An aspartate lay exposed in a loop of the target, an acyltransferase from Lacticaseibacillus sharpeae, placing a negative charge beside a nonpolar patch of leucine and phenylalanine. A nanobody of 118 residues was modelled against this site, and each candidate was made by substitution in the best design so far, termed the parent. All structures and all effects on binding came from computation, not experiment.

Target sequence: MSLYSRLIRLVMAPASMCPVPVRIWLLNKCPDIAIDSSALIREKVIISVSGVTIKKNAFINRNCFLYSTSPLSSIVIMENAYIGPNSSLICQSHKIGGSNLRAGEDMFGDIVIGEGSWLGANVTVLPNVKIAKGCVVGAGAVVTKSTEPNGLYVGVPARRIKDLVTM

Starting nanobody: QVKLEESGGGLVQAGGSLRLSCAASGRTSSFSNMGWFRQTPGKERELVAAIKTLTDRTHYADSVKGRFTISRDNAKSTVYLQMNSLKPEDTAVYYCAANENPDKWEYWGPGTQVTVSS

The two are predicted to dock like this:
Amino acid sequence: MSLYSRLIRLVMAPASMCPVPVRIWLLNKCPDIAIDSSALIREKVIISVSGVTIKKNAFINRNCFLYSTSPLSSIVIMENAYIGPNSSLICQSHKIGGSNLRAGEDMFGDIVIGEGSWLGANVTVLPNVKIAKGCVVGAGAVVTKSTEPNGLYVGVPARRIKDLVTM
Amino acid sequence: QVKLEESGGGLVQAGGSLRLSCAASGRTSSFSNMGWFRQTPGKERELVAAIKTLTDRTHYADSVKGRFTISRDNAKSTVYLQMNSLKPEDTAVYYCAANENPDKWEYWGPGTQVTVSS
């Protein structure tokens, strides 16, 4: 990630004084960011990942955290997805190491938030999780595995508890 | 069952151009990245360029930025490396590679030699 890209992201993250269209336009100057002009990104969203794509009418509420140190990780937030406040999309973890250093070998992944899906407040999404289209993830859930379409997922770890209508 | 096959290598004069191709077959829909590595004798393979299969976002090694371009065809089964302004230090075996997770390259082609004469 270039210094230019880092500086833009830092300046724009708390930008409650900057109109959303200007904020999105500036973020899109970063070569590793592609945000549709209709998307809405609230204040204090931290984008600390090299590859971010945010599709039309997607919404990211305040204090969300998007993270990886790998330049090959990406986060894709599909059309009409809604990310509740204080949610974290984490593309990096560790394999469990020995008792002298439990945070062992680095592990990286991608995250996709499927079309129309709604994540509640304080949701954590782990590496290599694809939230399928039309899902609802309950507040406070930790999503450790990819979901199937049109389901309500809750808890730690998140589990599907209900099928949602498809129309 | 995934198979990667490179083509387009050869001998070229410094300052010249080559286009490498990599055809992928088998179950390619699970790929996260496709890319190109290169290796000179006695050294480790190094990543040259990568392309994200879902978004076509690209990544390049500093040594090739502005000279090399990675791309994919409309069918997304073939990845290209356009190498312009070639230098003798670009001489290496070039490998096509793919992964299902970032930074863990699972699939490799047999490699194609690129030689840049001074």
């Amino acid at each position: 990630m270039s210094l230019y890209s880092r500086l833009i992201r830092l300046v724009m993250a708390p930008a409650s004084m900057c109109p959303v269209p200007v904020r999105i336009w500036l973020l899109n100057k970063c070569p590793d960011i592609a945000i549709d002009s209709s998307a809405l990104i609230r204040e204090k969203v931290i984008i600390s990942v090299s590859g971010v794509t945010i599709k039309k009418n997607a919404f990211i509420n305040r204090n969300c955290f998007l993270y990886s140190t790998s330049p090959l990780s990406s986060i894709v937030i599909m059309e009409n997805a809604y990310i509740g406040p204080n949610s974290s999309l984490i593309c990096q973890s560790h394999k469990i190491g020995g008792s002298n250093l439990r945070a062992g070998e680095d592990m990286f992944g991608d995250i996709v938030i499927g079309e129309g899906s709604w994540l509640g407040a304080n949701v954590t999404v782990l590496p290599n999780v694809k939230i399928a289209k039309g899902c609802v993830v309950g507040a406070g859930a930790v999503v450790t595995k990819s979901t199937e379409p049109n389901g309500l997922y809750v808890g730690v770890p998140a589990r599907r508890i209900k099928d949602l209508v498809t129309m | 069952q995934v198979k990667l096959e490179e083509s387009g290598g050869g001998l070229v004069q410094a300052g010249g151009s080559l286009r490498l191709s990599c055809a992928a077959s088998g179950r390619t829909s699970s790929f996260s990245n496709m890319g190109w590595f290169r290796q000179t004798p006695g050294k480790e393979r190094e990543l040259v360029a990568a392309i994200k299969t879902l978004t076509d976002r690209t990544h390049y090694a500093d040594s090739v930025k502005g000279r090399f371009t990675i791309s994919r065809d409309n069918a997304k089964s073939t990845v290209y490396l356009q190498m312009n302004s070639l230098k003798p230090e670009d001489t290496a075996v070039y490998y096509c590679a793919a992964n299902e997770n970032p930074d863990k390259w699972e699939y490799w082609g047999p490699g194609t030699q690129v030689t840049v004469s001074s």

Residues are numbered sequentially along each chain, not by an antibody scheme. In the starting model, all three of the nanobody's binding loops, CDR1, CDR2 and CDR3, touched the target.

The first candidate was Ser32→His + Asp103→Phe. Ser32 in CDR1 had hydrogen-bonded to target Asp110, while Asp103 in CDR3 had bonded to target Ser70 and rested against Phe108. The pair was predicted to weaken binding greatly. No reliable binding arrangement emerged, possibly because rings fitted poorly where small polar groups had been, though neither substitution could be singled out.

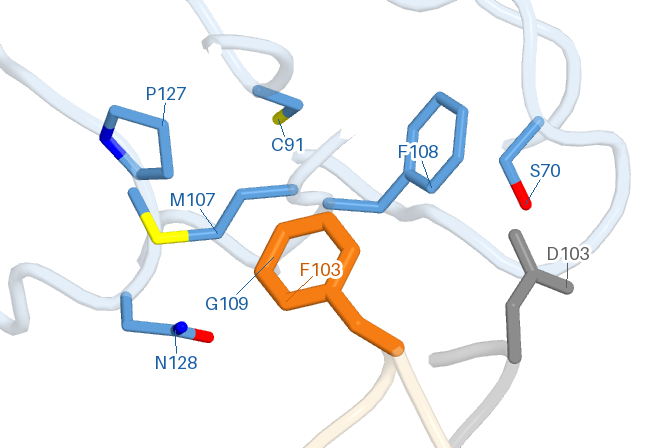
Asp103→Phe laid onto the parent's pose, with the old side chain gray, the new one orange and target residues, including Ser70 and Phe108, blue. Here and below, any dashes link polar atoms that lie close in one sampled model; the description keeps to bonds found in a majority of the models.

In Asn33→Asp + Thr53→Ser + Glu106→Asp, the binder's Asn33 had only grazed target Leu72, and the other two residues had no lasting contact. Binding was predicted to stay about the same, and the parent was retained. None of the new residues engaged the target steadily, which suggested that these conservative changes were peripheral, although binder Pro102 lost contact with target Ser73.

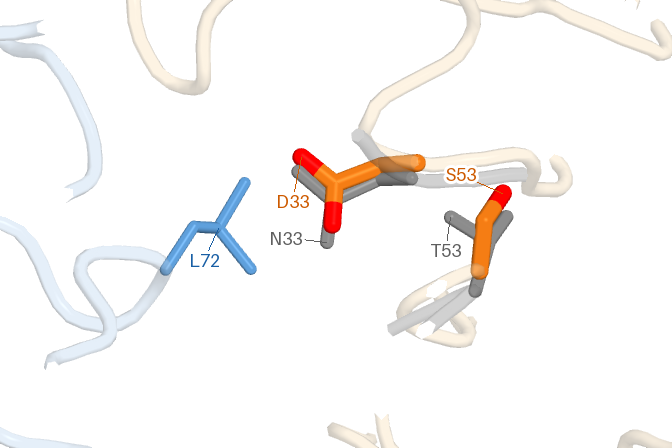
Asn33→Asp and Thr53→Ser, with target Leu72.

Leu54→Met + Thr55→Pro + Pro102→Val altered two loops. In CDR2, Leu54 had leaned on target Val76, and Thr55 had brushed target Thr53 and Val76. In CDR3, Pro102 had nestled among the target's Leu72, Ser73, Phe108, Gly109 and Asp110. The candidate was predicted to impair binding and could not be placed with confidence. Since proline restricts the backbone, adding one and removing another may have reshaped both loops.

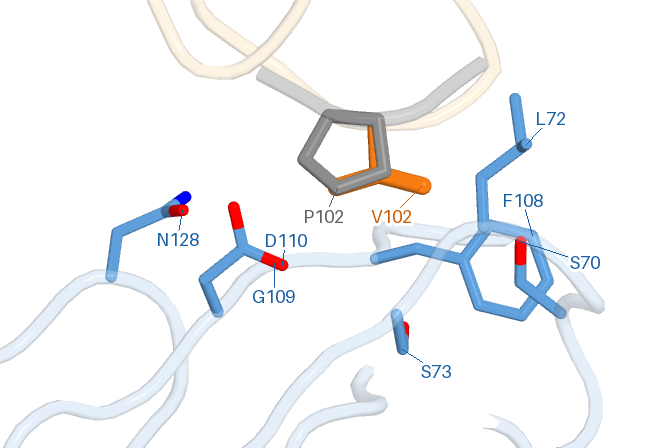
Pro102→Val among target Leu72, Phe108 and Asp110.

Leu54→Ile + Arg57→His + Pro102→Asn changed two of the same residues along with Arg57 of CDR2, which had lain against target Asp32 and Gly51 and bonded to the backbone of Pro71. Predicted binding diminished, and the pose was uncertain. Histidine may have lacked arginine's reach, or asparagine may have suited the nonpolar patch poorly.

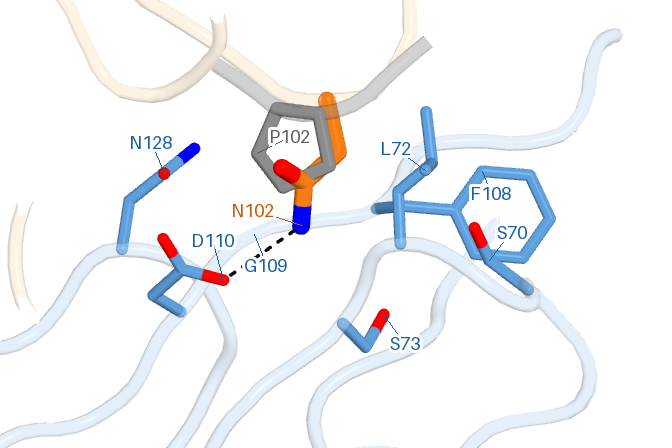
Pro102→Asn beside target Leu72, Ser73 and Phe108.

Lys52→Thr replaced a CDR2 residue that had formed a salt bridge with target Asp110, bonded to the backbone of Leu72 and touched Ser74. This substitution alone was predicted to destabilize the complex severely. No dependable pose remained, probably because a short, neutral threonine could neither span the gap nor pair with the carboxylate.

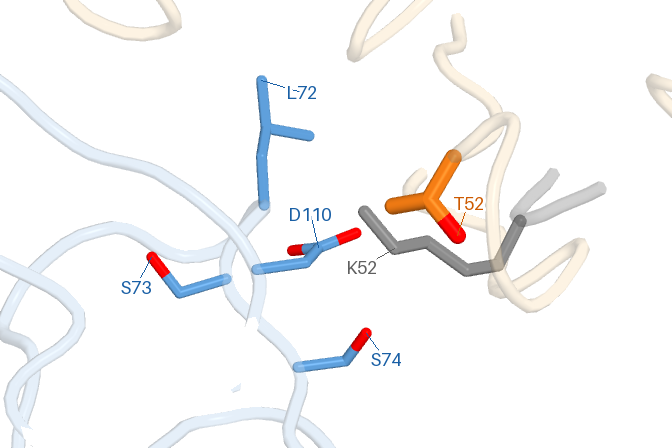
Lys52→Thr, with target Leu72, Ser74 and Asp110.

Asp103→Trp exchanged the CDR3 aspartate that had met target Ser70 and Phe108. It was predicted to impair binding sharply, and the model gave no trustworthy contacts. As with phenylalanine earlier, a neighbouring aromatic residue on the target apparently could not compensate for added bulk and a lost carboxylate.

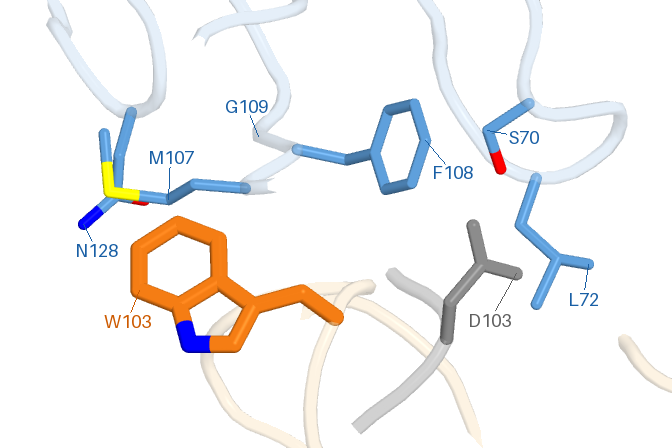
Asp103→Trp near target Ser70, Met107 and Phe108.

In Phe31→Leu + Leu54→Tyr + Pro102→Ile, Phe31 of CDR1 had lacked a stable partner, Leu54 had touched target Val76, and Pro102 had occupied the patch by target Leu72 and Phe108. The combination was predicted to strengthen binding and became the parent. Ile102 kept the proline's neighbours, Tyr54 lay against target Val112 and Lys130, and Leu31 just reached that lysine.

The nanobody also shifted. Its Arg27 gained a salt bridge to target Glu148, Ser30 formed a backbone hydrogen bond with target Lys130, and Ser32 settled against target Asp110. Meanwhile His59 left target Pro71 and Leu72, and Arg57 left target Gly51. Closer engagement of CDR1 plausibly outweighed these losses, but no single substitution could be credited.

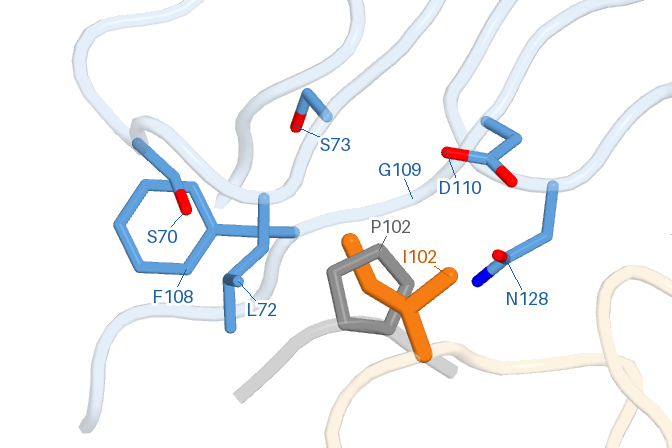
Pro102→Ile among target Leu72, Phe108 and Asp110.

Arg27→Lys + Ser32→Gly + Ile102→Phe was built on this new parent, where Arg27 had paired with target Glu148, Ser32 had bonded to target Asp110 and Lys130, and Ile102 had covered the nonpolar patch. Predicted binding weakened drastically, with no credible pose. A shorter cation, a missing hydroxyl or an oversized ring could each have contributed.

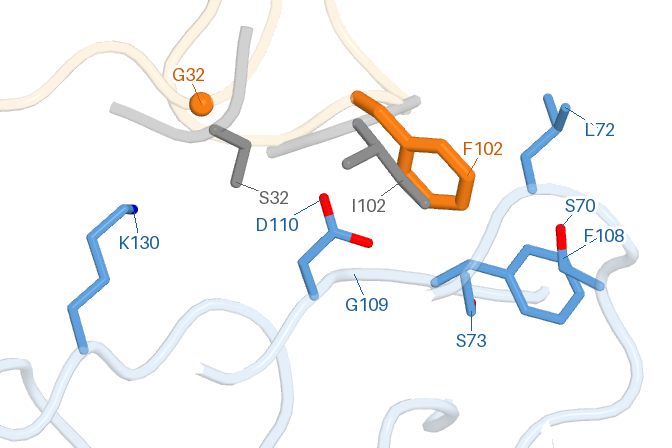
Ile102→Phe and Ser32→Gly, with target Phe108, Asp110 and Lys130.

Ser30→Leu + Ile102→His involved the CDR1 backbone bond to target Lys130 and the packing around target Phe108. The pair was predicted to destabilize the complex. Leu30 merely skimmed target Lys130 and Ser146, while His102 bonded to target Asp110 but stayed packed only against Leu72. Binder Ser32 lost its hold on Asp110, and binder Asp103 its bond to the Phe108 backbone, so the new polar contact seemed a poor trade.

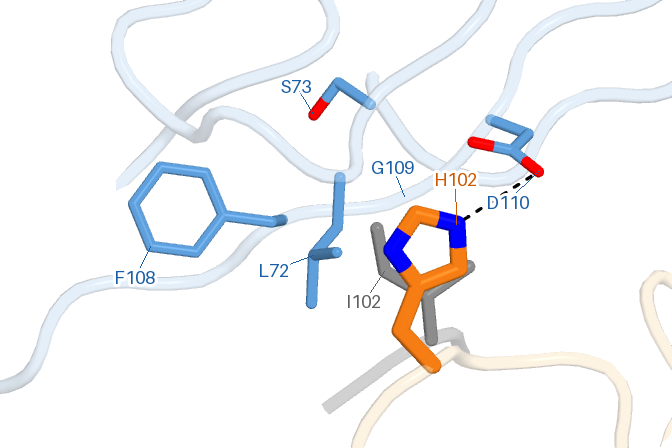
Ile102→His beside target Leu72, Phe108 and Asp110.

Ser32→Arg put a long cation in place of the serine bonded to target Asp110 and Lys130. It was predicted to diminish binding greatly, and the arrangement of the complex was unresolved. Although arginine can pair with aspartate, this position probably offered too little room, and the target's lysine may have repelled it.

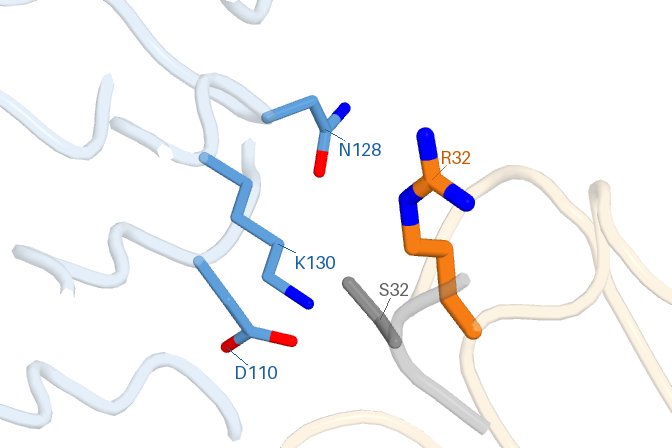
Ser32→Arg, with target Asp110, Asn128 and Lys130.

Tyr54→Phe removed only the hydroxyl from the ring lying against target Val112 and Lys130. The change was predicted to impair binding severely and left no reliable pose. The contacts did not explain this, since no hydrogen bond from the tyrosine to the target had been identified.

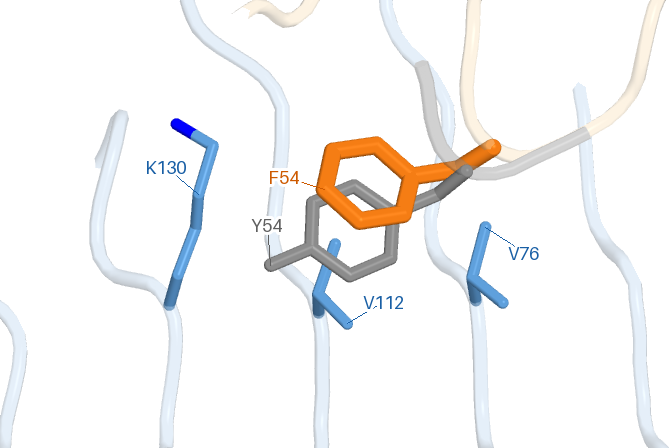
Tyr54→Phe near target Val76, Val112 and Lys130.

In Ser29→Arg + Asn101→Arg + Asp103→Asn, Ser29 had grazed target Lys130, Asn101 had rested on target Asn128, and Asp103 had touched target Phe108 and bonded to its backbone. The complex was predicted to be strongly destabilized. Arg29 formed a salt bridge with target Glu148 and Asn103 bonded to the backbone of target Asp106, but Arg101, lying against target Met107, came close to the positive charge of Lys95. That repulsion, together with lost bonds from binder Ser32 to target Asp110 and from binder Glu100 to target Lys130, may have outweighed the gains.

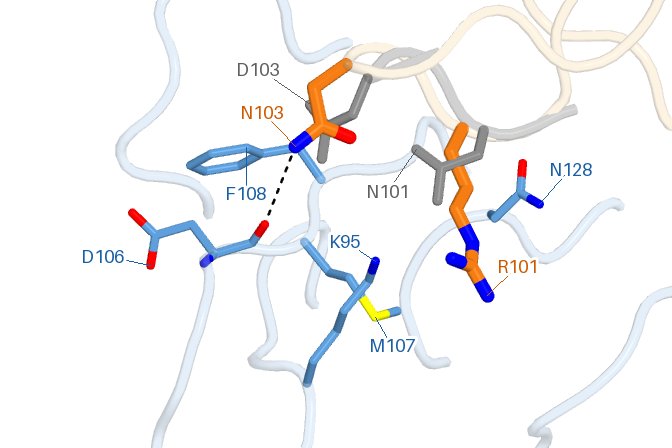
Asn101→Arg and Asp103→Asn, with target Lys95, Asp106, Met107 and Phe108.

Ser30→Glu + Glu100→Trp changed residues in CDR1 and CDR3 that had both made backbone hydrogen bonds to target Lys130. It was predicted to weaken binding markedly, and the nanobody could not be positioned reliably. Backbone bonds need no particular side chain, so the effect may have been indirect, through crowding or altered loop shape.

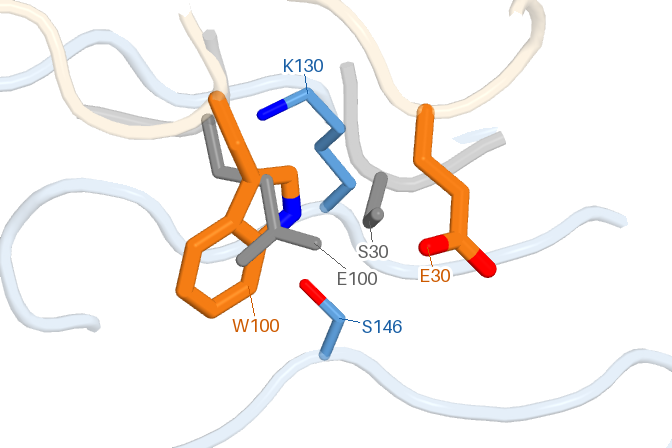
Glu100→Trp and Ser30→Glu near target Lys130 and Ser146.

Ser29→Ala + Thr53→Val replaced a serine that had scarcely reached target Lys130 and a binder threonine with no steady partner. The pair was predicted to improve binding and was carried forward. The contacts were essentially unchanged and offered no explanation, though an effect on the loops' own conformation was possible.

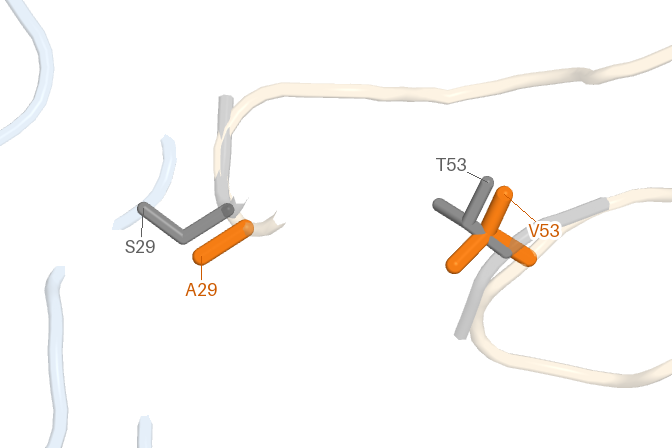
Ser29→Ala and Thr53→Val, with no target residue near enough to be drawn.

Ser30→Ile returned to the CDR1 position whose backbone had bonded to target Lys130. It was predicted to boost binding, and this candidate became the parent. Ile30 kept the same bond and added no contact, so its branched side chain perhaps helped by steadying the loop.

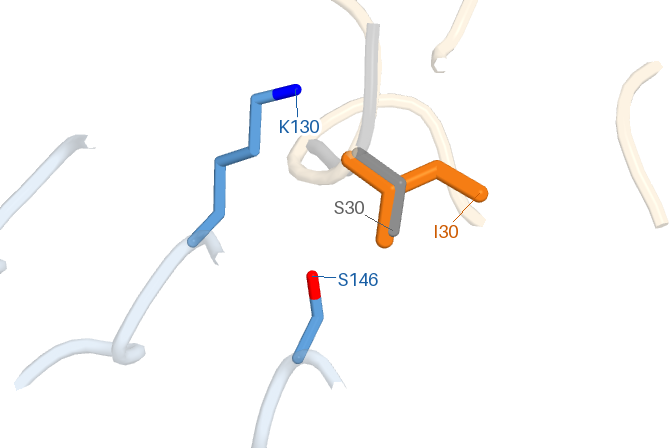
Ser30→Ile, with target Lys130 and Ser146.

Arg57→Gly removed a CDR2 side chain from a residue that had lain along target Asp32 and bonded to its backbone. Binding was predicted to diminish steeply, and no convincing pose was found. Both the lost contact and glycine's flexibility may have loosened the loop.

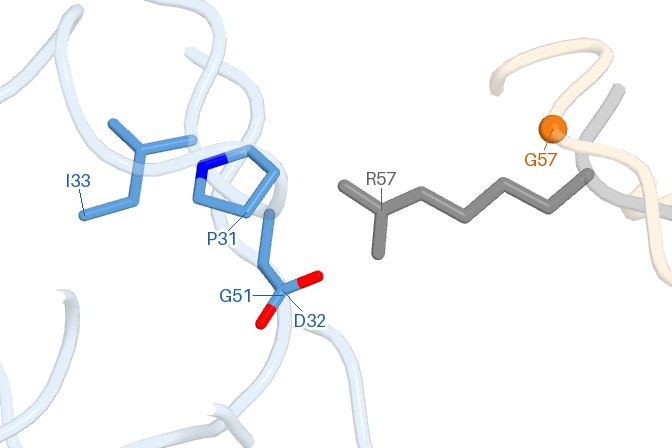
Arg57→Gly beside target Pro31, Asp32, Ile33 and Gly51.

Ile30→Leu + Ile102→Asn exchanged the isoleucines at target Lys130 and on the nonpolar patch. The candidate was predicted to impair binding greatly. Leu30 again lacked the backbone bond, and Asn102 gave up the packing for a hydrogen bond to target Asp110. Binder Ser32 lost that aspartate, and Lys52 lost its bond to target Leu72. As with histidine, a polar residue at 102 may have competed with Ser32, although both candidates also carried Leu30.

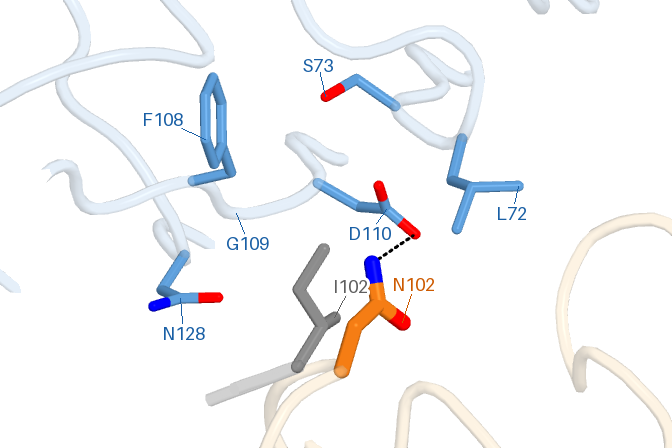
Ile102→Asn among target Leu72, Phe108 and Asp110.

In Thr55→Arg + Ile102→Leu, Thr55 had lightly touched target Thr53 and Val76, while Ile102 had spanned the patch from target Leu72 to Asp110. Together they were predicted to weaken binding. Arg55 formed a salt bridge with target Asp32, bonded to its backbone and to target Thr53, and lay against Gly51, Ser74 and Val76. However, binder Arg57 lost Asp32, Leu102 lost target Leu72 and Ser73, and binder Ser32 lost its bond to Asp110. One arginine seemingly displaced the other, while leucine's different branching may have fitted the patch less well.

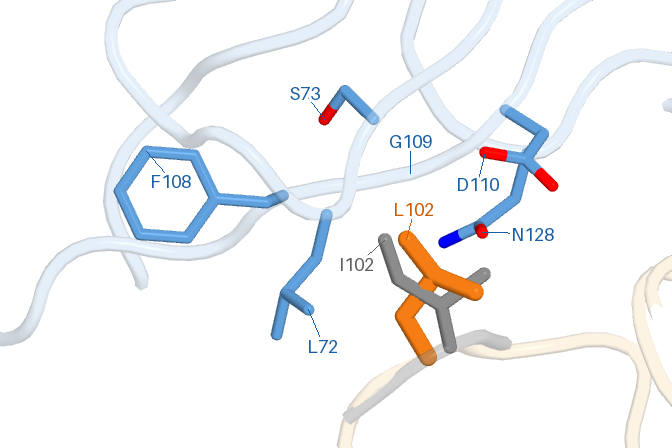
Ile102→Leu, with target Leu72, Ser73, Phe108 and Asp110.

The best design overall therefore carried Ser29→Ala + Ser30→Ile + Phe31→Leu + Thr53→Val + Leu54→Tyr + Pro102→Ile. These substitutions were predicted to strengthen binding greatly relative to the start, and the interface was modelled with moderate confidence.

Final nanobody: QVKLEESGGGLVQAGGSLRLSCAASGRTAILSNMGWFRQTPGKERELVAAIKVYTDRTHYADSVKGRFTISRDNAKSTVYLQMNSLKPEDTAVYYCAANENIDKWEYWGPGTQVTVSS

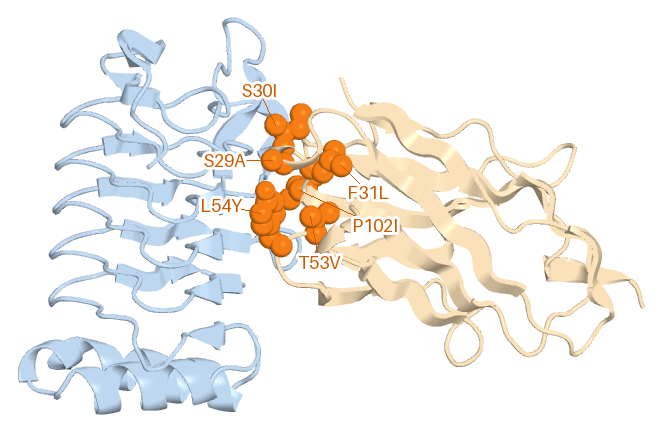
The whole final complex, with the target pale blue, the binder pale orange and the side chains that differ from the start as orange spheres.

The predictions favored a binder that met target Asp110 with a long cation, Lys52, and a small hydroxyl residue, Ser32. Every weaker candidate that still had a defined pose had lost the serine's bond to that aspartate. Beside this pair, they favored isoleucine at 102 across target Leu72 and Phe108, although that position was never varied alone, with Asn101 bonding to target Asn128 and Asp103 to the Phe108 backbone. In CDR2 they favored Tyr54, hydroxyl included, which ended against target Val76 and Val112, and Arg57 reaching target Asp32. Arg27 paired with target Glu148, and the backbones of Glu100 and the preferred Ile30 held target Lys130.

The predictions disfavored bulky residues at binder positions 32 and 103, shortened side chains at 52 and 57 and, less certainly, polar residues at 102 or a positive charge near target Lys95. New salt bridges brought no net predicted gain when the established contacts around Asp110 were lost.